Computed variants of an antibody Fv against a ribbon-helix-helix domain-containing protein

The target is a ribbon-helix-helix domain-containing protein from Alphaproteobacteria, possibly one domain of it.

Target sequence: MGTSLKSHNVVVNGHRTSMRLEPEMWEALRDISLRENLSINQLCSLVNKVRDRSSLTSAVRVFALAYFRSVAANLDEPAPGHHSMTTPQPLDAALGLTRQQIVAERPQRPV

Starting antibody, with each chain numbered sequentially from its first residue: VH: EVKLQESGPSLVKPSQTLSLTCSVTGDFSIFASWSWIRQFPGNRLEYMGFVDDDGDTHYNPSLKSRISITRDTSKNQYYLDLNSVTTEDTAVYYCANRNLVYWGQGTTVTVSS VL: DIELTQSPATLSVTPGNSVSISCRASQSLEDEFDNLFLFWYQQKSHESPRLLIKYASVLASGIPSRFSGSGSGTDFTLSINSVETEDLAVYFCQQSLEYPYTFGGGTKLEIK

The two are predicted to dock like this:
């Protein structure tokens, strides 16, 4: 089975760029957009802000995966009466994991 | 949930600076942006501007020379300064998040001699 | 700036009947992904606006299903099926496609 990638232009920080993602990844971004009340361009801009050396498409895939993993983890919350802990916002968790993965793979230069 | 609360003076004299504070509490994204909106007598709404999570600001061009939005993220407080007010700045002032899902209760500001 | 024109300015309705409110934009509110950046708000007396409809047609969380939105391009409609007395409010459309974000002039719904 060949890769069924779809190309769309996105606007990141005022600059148009092209991304090629699987149709399922575009659907995932649309679902996140709906949940977070952010445009796909705004989501991509957030991902771009936190990525370091990975490509935007790679960072977006990690972001989408981390987002829905966070949503799934929230579904496993304890029964009522045990809500004393604050669960992370899925958007914040996803952006944080995207940043951590990139940094962990590329050691920083000494100051 | 997210709660927003506006505070500041209800009466400001013409030519002075209107200064308002928005205090934000609850479970919100650290990447959130916060905005100010005003509603004039007669119900017309005007989006004034917002400050993003990096502290960058975006102002309505109609207000650009007079408006300043600043923040203190350690307090989760966001500030509106509107310089050189006139009676035409009399309105209810709301803070909200950028995409206008969460709104404060609003504070009425009258500009009068 | 994108202008939003609402009509009518005032509506009067008997509970149980349905109404429609129109919002026309000075330019298309559709982005490259076919999303429509048109939102509807309800504002009851002495309250802040409350989000009803996102992206022209998606019901916001906690909003009764008698509210719905439709439209495309420049022409949008908020519909209230079987109006209830609690629906007495002013209704606004709002666009977030292009900065500065703008609002329609509002439509006052009165209950007979």
């Amino acid at each position: 089975m060949g890769t069924s990638l779809k190309s769309h232009n996105v606007v990141v920080n005022g600059h148009r760029t092209s991304m090629r993602l699987e149709p399922e990844m575009w659907e995932a971004l649309r679902d996140i957009s709906l949940r977070e009340n952010l445009s796909i361009n705004q989501l991509c801009s957030l991902v771009n802000k936190v990525r370091d050396r990975s490509s935007l498409t790679s960072a977006v895939r990690v972001f989408a995966l981390a987002y829905f993993r966070s949503v799934a983890a929230n579904l496993d919350e304890p029964a009522p009466g045990h809500h004393s802990m604050t669960t992370p916002q899925p958007l914040d968790a996803a952006l944080g994991l995207t940043r951590q993965q990139i940094v962990a793979e590329r050691p920083q230069r000494p100051v | 949930e997210v709660k927003l609360q506006e505070s500041g003076p209800s009466l400001v004299k013409p030519s002075q600076t209107l200064s308002l504070t928005c205090s934000v509490t609850g479970d919100f994204s650290i990447f959130a942006s916060w905005s100010w909106i005003r509603q004039f007598p007669g119900n017309r709404l005007e989006y004034m501007g917002f400050v993003d999570d990096d502290g960058d600001t975006h102002y309505n061009p109609s207000l650009k020379s007079r408006i300043s939005i600043t923040r203190d993220t350690s307090k989760n407080q966001y500030y509106l300064d509107l310089n050189s007010v006139t009676t035409e700045d009399t309105a209810v002032y709301y803070c909200a998040n950028r995409n206008l899902v969460y709104w404060g209760q609003g504070t009425t500001v009258t500009v009068s001699s | 700036d994108i202008e939003l024109t609402q009509s009518p300015a005032t509506l009067s309705v008997t509970p149980g009947n349905s109404v429609s409110i129109s919002c026309r934009a000075s330019q298309s509110l559709e982005d490259e992904f076919d999303n429509l950046f048109l939102f509807w708000y309800q504002q009851k007396s002495h309250e802040s606006p409350r989000l009803l409809i996102k992206y022209a047609s998606v019901l916001a969380s906690g909003i009764p299903s008698r509210f719905s939105g439709s439209g495309s391009g420049t022409d949008f409609t908020l519909s209230i099926n079987s109006v209830e007395t609690e629906d007495l409010a002013v209704y606004f459309c709002q666009q977030s496609l292009e900065y500065p974000y703008t609002f329609g002039g509002g439509t006052k719904l009165e209950i007979k």

Every structure and every effect on binding described here was computed by a model, not measured in a laboratory.

The first variant carried the heavy-chain replacement V101S, in CDR-H3. In the starting antibody, V101 packed against N37, a residue in one of the target's loops. Honestly, the V101S mutant looked like a large step backward in predicted binding, so V101 stayed. The model gave no pose for S101 that could be trusted, so its new contacts are unknown. Serine is smaller and more polar than valine, and losing nonpolar contact with N37 may have contributed.

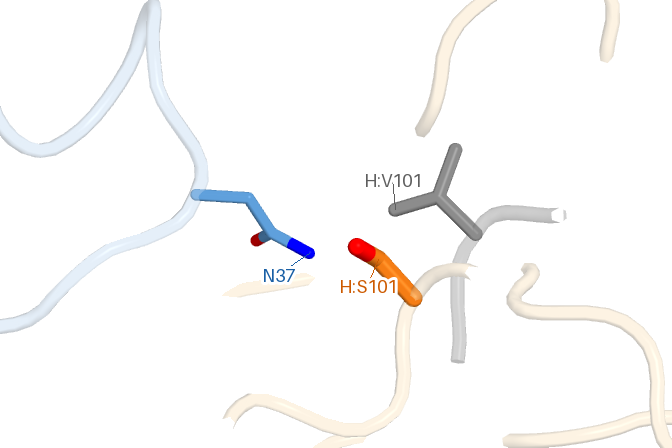
Heavy-chain V101S, with the old side chain in gray, the new one in orange and the target's N37 in blue. Here and below, any dashes link polar atoms that lie close in one sampled model; the text goes by what most predictions agree on, which may be fewer bonds.

The next variant was heavy-chain N99L, also in CDR-H3. N99 used its side chain to hydrogen-bond to the backbone of the target's N37, and it packed against that residue too. With N99L, the binder was expected to bind less tightly, and N99 was kept. Again the model settled on no dependable pose. Leucine's side chain cannot form hydrogen bonds, so the loss of that link to N37 is a plausible cause.

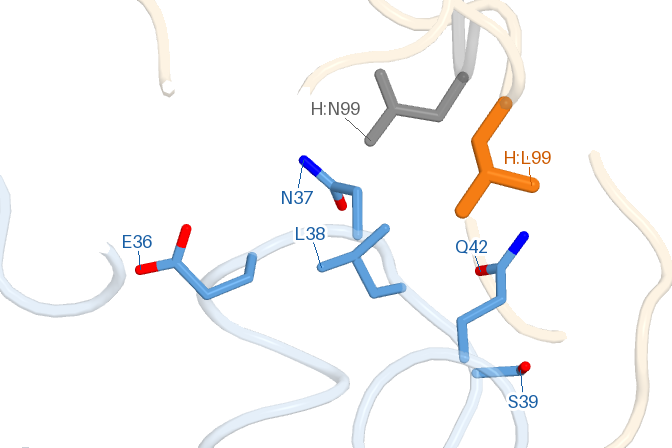
Heavy-chain N99L beside the target's E36, N37, L38, S39 and Q42.

Heavy-chain D53F moved the work to CDR-H2. D53 formed a salt bridge with K49, which sits on a target helix. If D53F were made, the prediction was that binding of this antibody to the target would probably be improved. The variant became the best design so far, and F53 was carried forward. F53 packed on the target's L46, K49 and V50, while heavy-chain D52 and D56 now formed salt bridges with K49. Light-chain Y101 also gained a hydrogen bond to target Q42, though heavy-chain F31 no longer packed on L46. The likely reason is that an aromatic ring suits the nonpolar side chains of L46 and V50, while neighboring acids still answer the lysine's charge.

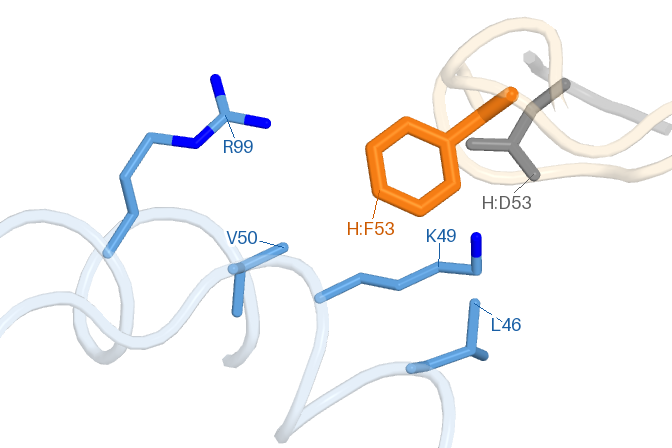
Heavy-chain D53F beside the target's L46, K49, V50 and R99.

Next came heavy-chain D54Q, one position along in CDR-H2. D54 packed on the target's K49 and formed a salt bridge with it. Introduced into the best design so far, D54Q produced a predicted loss in binding to the target, and D54 was retained. Q54 still packed on K49, but the salt bridge was gone. Light-chain K54 also lost its hydrogen bond to the backbone of target L34. Glutamine is polar but uncharged, so it probably could not replace aspartate's attraction to the lysine.

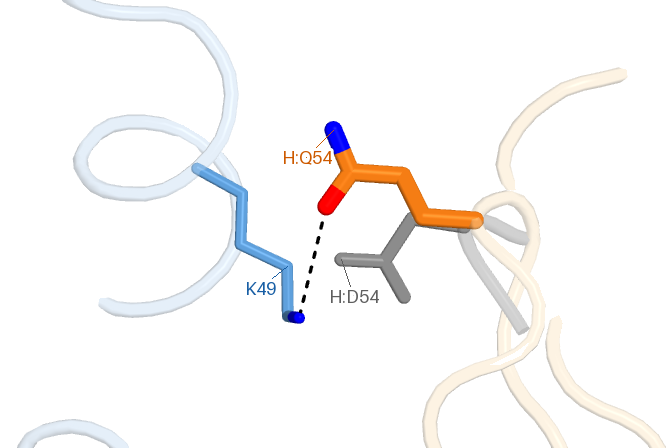
Heavy-chain D54Q beside the target's K49.

The light-chain replacement Y55F, in CDR-L2, removed a single hydroxyl group. In the best design so far, Y55 packed on L34, at a target helix. Honestly, the Y55F mutant looked like a wash in predicted binding, and Y55 was left in place. F55 packed on the target's S33, L34 and N37. Elsewhere, heavy-chain I30 lost its backbone hydrogen bond to target D92, and light-chain E32 lost its salt bridge with target R16. The ring does the packing in both versions, which may be why the hydroxyl mattered little.

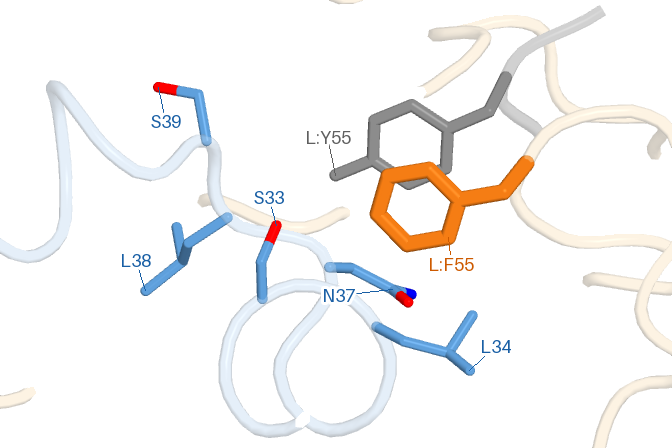
Light-chain Y55F beside the target's S33, L34, N37, L38 and S39.

Light-chain E32R reversed a charge in CDR-L1. E32 formed a salt bridge with R16, which lies on a target strand. With E32R, the binder was expected to bind less tightly, so E32 remained. The new arginine sat near R16 with the same positive charge. Repulsion in place of attraction is the likely explanation.

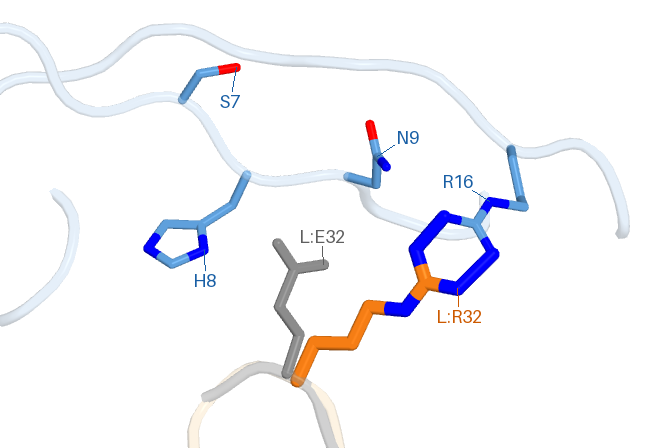
Light-chain E32R beside the target's S7, H8, N9 and R16.

Heavy-chain R98Y returned to CDR-H3. R98 packed on Q42, a polar residue on a target helix. If R98Y were made, binding to the target would probably be compromised, according to the prediction, and R98 was kept. Y98 packed on the target's L38 and Q42 and gained a hydrogen bond to Q42. Light-chain E32, however, lost its salt bridge with target R16. The local contacts grew, so they do not explain the result; the lost salt bridge may have contributed.

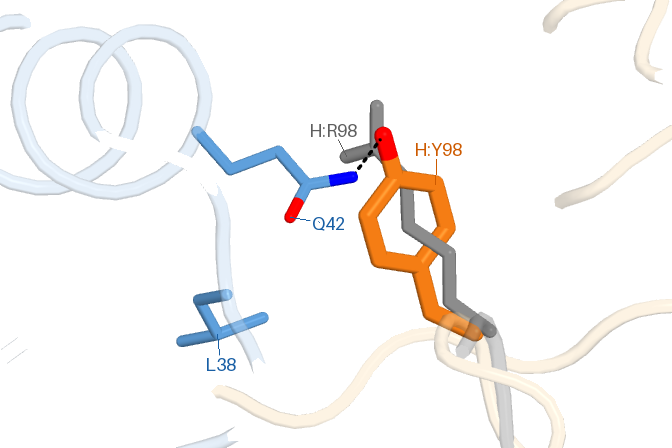
Heavy-chain R98Y beside the target's L38 and Q42.

Heavy-chain I30M exchanged one nonpolar side chain for another in CDR-H1. The contact listed for I30 was a hydrogen bond from its backbone to D92, on a target helix. Introduced into the best design so far, I30M produced no net change in predicted binding to the target, and I30 stayed. M30 made the same backbone hydrogen bond. Since the side chain was not part of that contact, changing it probably had little to disturb.

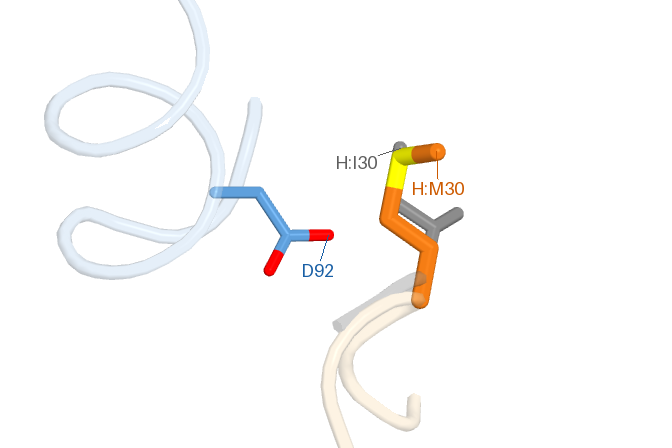
Heavy-chain I30M beside the target's D92.

Heavy-chain R98K tested a second replacement at this CDR-H3 position, this time with the positive charge kept. As before, R98 packed on the target's Q42. Honestly, the R98K mutant looked like a step backward in predicted binding, and R98 was retained. K98 made only slight contact with Q42, and light-chain K54 lost its hydrogen bond to the backbone of target L34. Positive charge alone evidently did not preserve the predicted binding. Weaker contact with Q42 may matter here, but it cannot account for R98Y, which kept that contact.

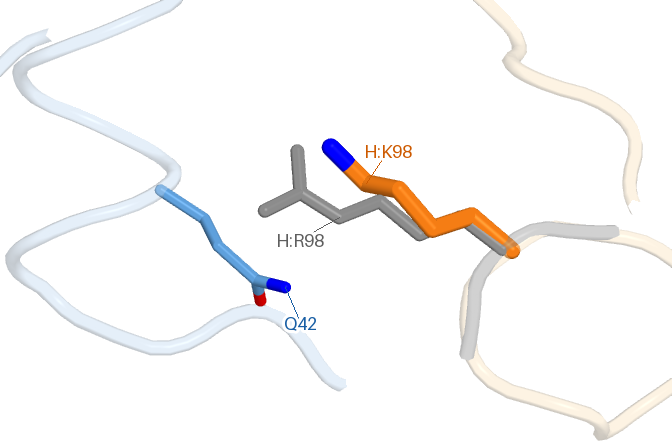
Heavy-chain R98K beside the target's Q42.

Heavy-chain D52E lengthened an acidic side chain in CDR-H2 without changing its charge. D52 packed on the target's K49 and formed a salt bridge with it. With D52E, the binder was expected to bind more tightly. This variant became the best design so far, so E52 was carried forward alongside F53. E52 kept the salt bridge with K49 but no longer packed on it, and light-chain K54 lost its hydrogen bond to the backbone of target L34. The listed contacts therefore do not explain the gain. They show only that the longer acid still pairs with the lysine.

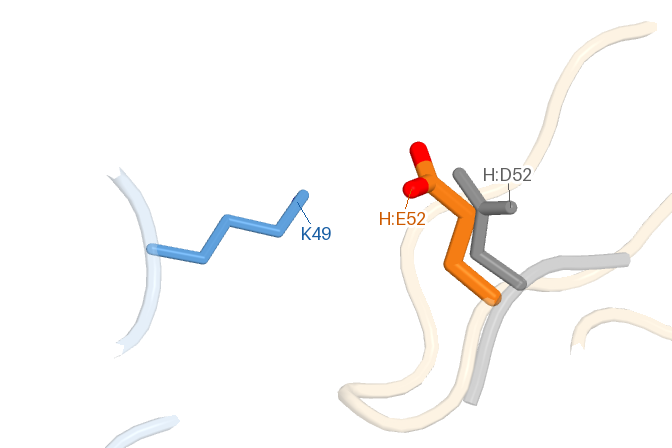
Heavy-chain D52E beside the target's K49.

Heavy-chain V101W placed a large aromatic side chain in CDR-H3, where V101 packed on the target's N37. If V101W were made, the prediction was that binding to the target would probably be compromised, and V101 was kept. W101 still packed on N37, but the antibody's pose shifted. Heavy-chain D27 lost its backbone hydrogen bond to target Q89, light-chain F33 stopped packing on target V10, and light-chain K54 lost its hydrogen bond to N37. Tryptophan's bulk may have forced the shift.

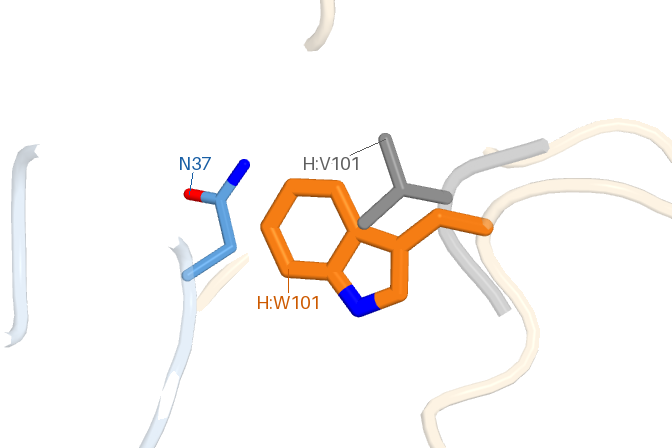
Heavy-chain V101W beside the target's N37.

Heavy-chain F53K put a positive charge at the CDR-H2 position now held by phenylalanine. F53 packed on the target's L46, K49 and I102, the last of these in a loop. Introduced into the best design so far, F53K produced a large predicted loss in binding to the target, and F53 stayed. No trustworthy pose came out for K53. A charged side chain is probably a poor substitute for an aromatic ring beside L46 and I102.

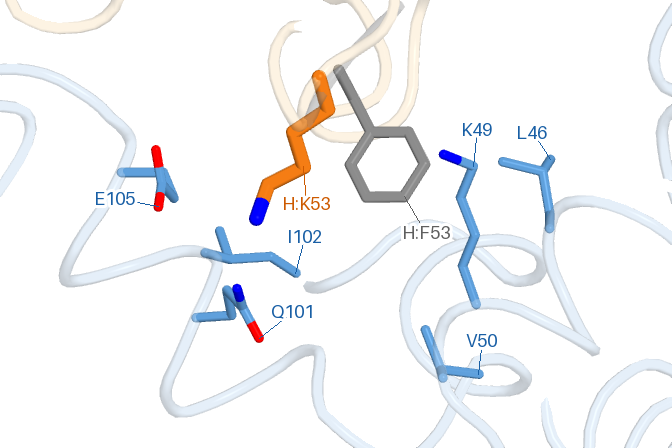
Heavy-chain F53K beside the target's L46, K49, V50, Q101, I102 and E105.

Heavy-chain D54S was a second replacement at D54, which packed on the target's K49 and held a salt bridge with it. Honestly, the D54S mutant looked like a large step backward in predicted binding, so D54 was kept. S54 made a hydrogen bond to K49 instead. As with D54Q, the negative charge was gone, and the lost salt bridge is the likely reason.

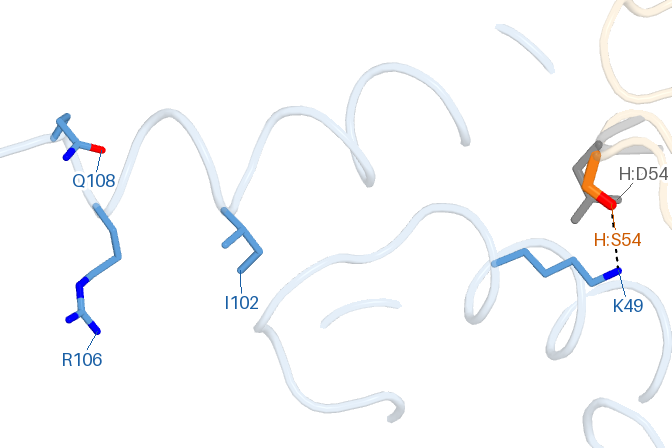
Heavy-chain D54S beside the target's K49, I102, R106 and Q108.

Heavy-chain F53D restored the original aspartate at this position, now with E52 beside it. F53 was packing on the target's L46, K49 and I102. With F53D, the binder was expected to bind much less tightly, and F53 was retained. D53 formed a salt bridge with K49, but heavy-chain D56 lost its own. Heavy-chain D27 gained packing on target Q89, and light-chain K54 regained its hydrogen bond to the backbone of L34. These gains did not rescue the prediction, probably because the ring's nonpolar contacts with L46 and I102 had gone.

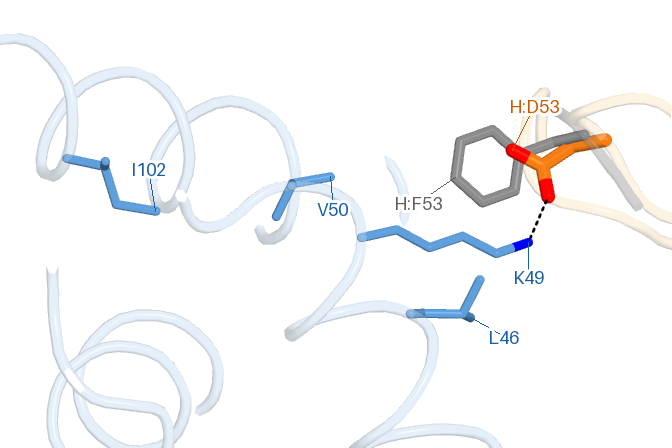
Heavy-chain F53D beside the target's L46, K49, V50 and I102.

Heavy-chain F31N replaced an aromatic side chain in CDR-H1 with a small polar one. F31 packed on the target's V50, D92, L95, R99 and I102. If F31N were made, binding to the target would probably be compromised, by the model's reckoning, and F31 was kept. N31 packed on target L46, L91 and L95 and made hydrogen bonds to D92 through both its backbone and its side chain. Light-chain F33 and N35 each lost a hydrogen bond to target R30. Asparagine is probably too small and polar to replace the ring in this largely nonpolar setting.

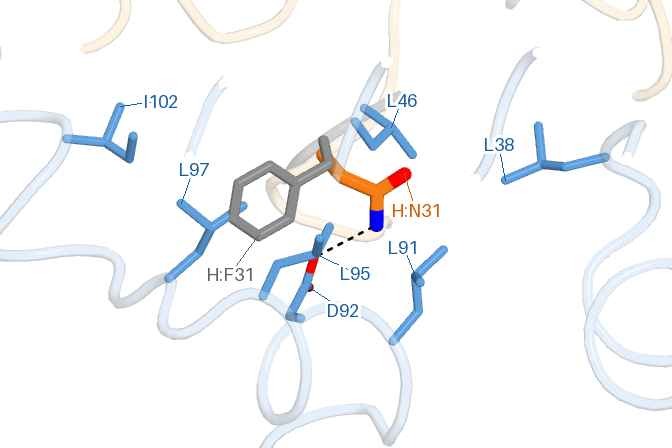
Heavy-chain F31N beside the target's L38, L46, L91, D92, L95, L97 and I102.

Heavy-chain N99Y came back to the asparagine in CDR-H3. In the best design so far, its side chain hydrogen-bonded to the backbone of the target's N37 and also to Q42. Introduced into that design, N99Y produced a large predicted loss in binding to the target, so N99 remained. Y99 packed on target L38 and Q42 but made neither hydrogen bond, and heavy-chain R98 no longer packed on Q42. Extra packing probably did not make up for the lost hydrogen bonds.

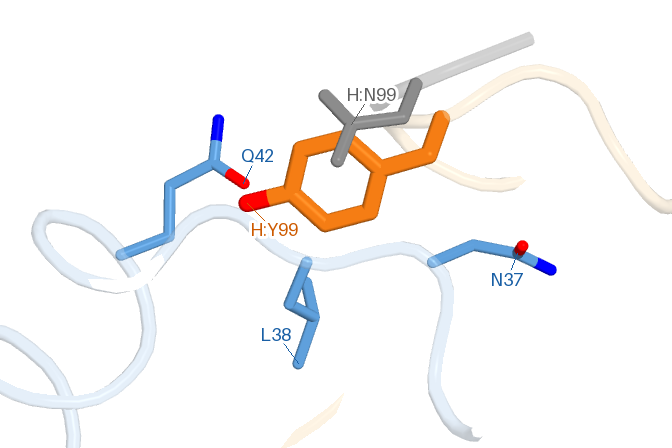
Heavy-chain N99Y beside the target's N37, L38 and Q42.

Heavy-chain I30H put a polar ring at the CDR-H1 position whose backbone hydrogen-bonded to the target's D92. Honestly, the I30H mutant looked like a wash in predicted binding, and I30 was left unchanged. H30 kept the backbone hydrogen bond, while light-chain N35 lost its hydrogen bond to target R30. As with I30M, the retained contact did not depend on the side chain, which may explain the tolerance.

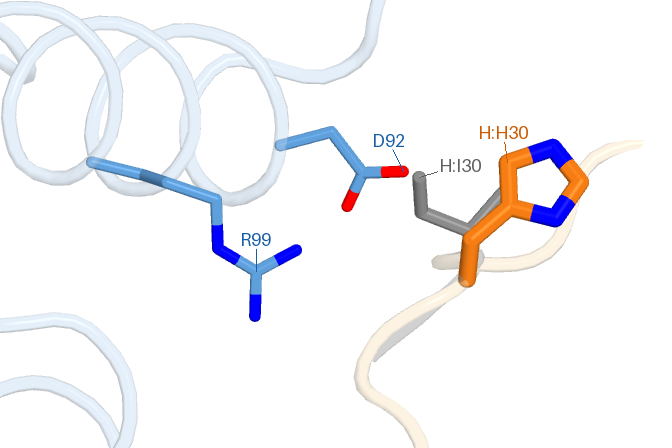
Heavy-chain I30H beside the target's D92 and R99.

Heavy-chain N99R brought a long, positively charged side chain to CDR-H3. N99 was still hydrogen-bonded to Q42 and to the backbone of N37 on the target. With N99R, the binder was expected to bind much less tightly, and N99 was kept. R99 formed a salt bridge with the target's E36 and packed on L38, but both original hydrogen bonds were lost. The new charge pair probably did not compensate for them.

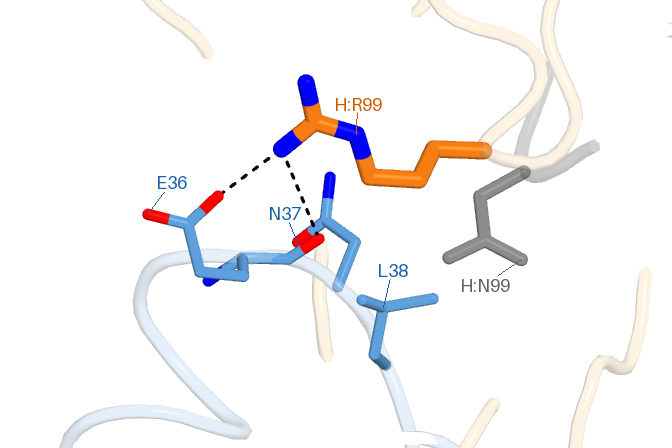
Heavy-chain N99R beside the target's E36, N37 and L38, with the old binder laid onto the new pose.

The best design overall carries two heavy-chain replacements, D53F and D52E. Its predicted binding is far better than that of the starting antibody, although the model is only moderately confident in the interface.

Final antibody: VH: EVKLQESGPSLVKPSQTLSLTCSVTGDFSIFASWSWIRQFPGNRLEYMGFVEFDGDTHYNPSLKSRISITRDTSKNQYYLDLNSVTTEDTAVYYCANRNLVYWGQGTTVTVSS VL: DIELTQSPATLSVTPGNSVSISCRASQSLEDEFDNLFLFWYQQKSHESPRLLIKYASVLASGIPSRFSGSGSGTDFTLSINSVETEDLAVYFCQQSLEYPYTFGGGTKLEIK

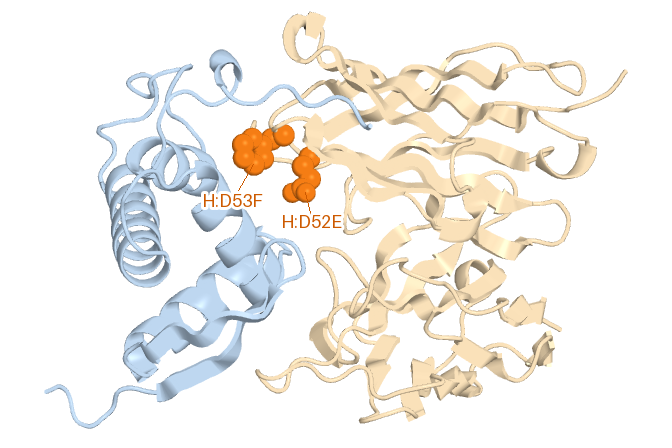
The whole final complex, with the target in pale blue, the binder in pale orange and the side chains changed from the start, heavy-chain E52 and F53, as orange spheres.

For this target, the predictions favor a CDR-H2 that combines acids with one aromatic ring. The target's K49 calls for negative charge: heavy-chain D54 should keep its acid, and at position 52 glutamate was favored over aspartate, for reasons the contacts leave open. Position 53 favors phenylalanine, beside target L46 and I102; both charged alternatives tried there fared much worse. Heavy-chain F31 also appears to need its ring.

In CDR-H3, N99 is best left as asparagine, since leucine, tyrosine and arginine were all disfavored. V101 suits a modest nonpolar side chain, neither serine nor tryptophan. R98 is best kept, though the reason is unclear. On the light chain, E32 should stay acidic opposite target R16, because a positive charge there was disfavored. Heavy-chain position 30 and light-chain position 55 look more forgiving, at least for the replacements tried: methionine or histidine at the first, phenylalanine at the second.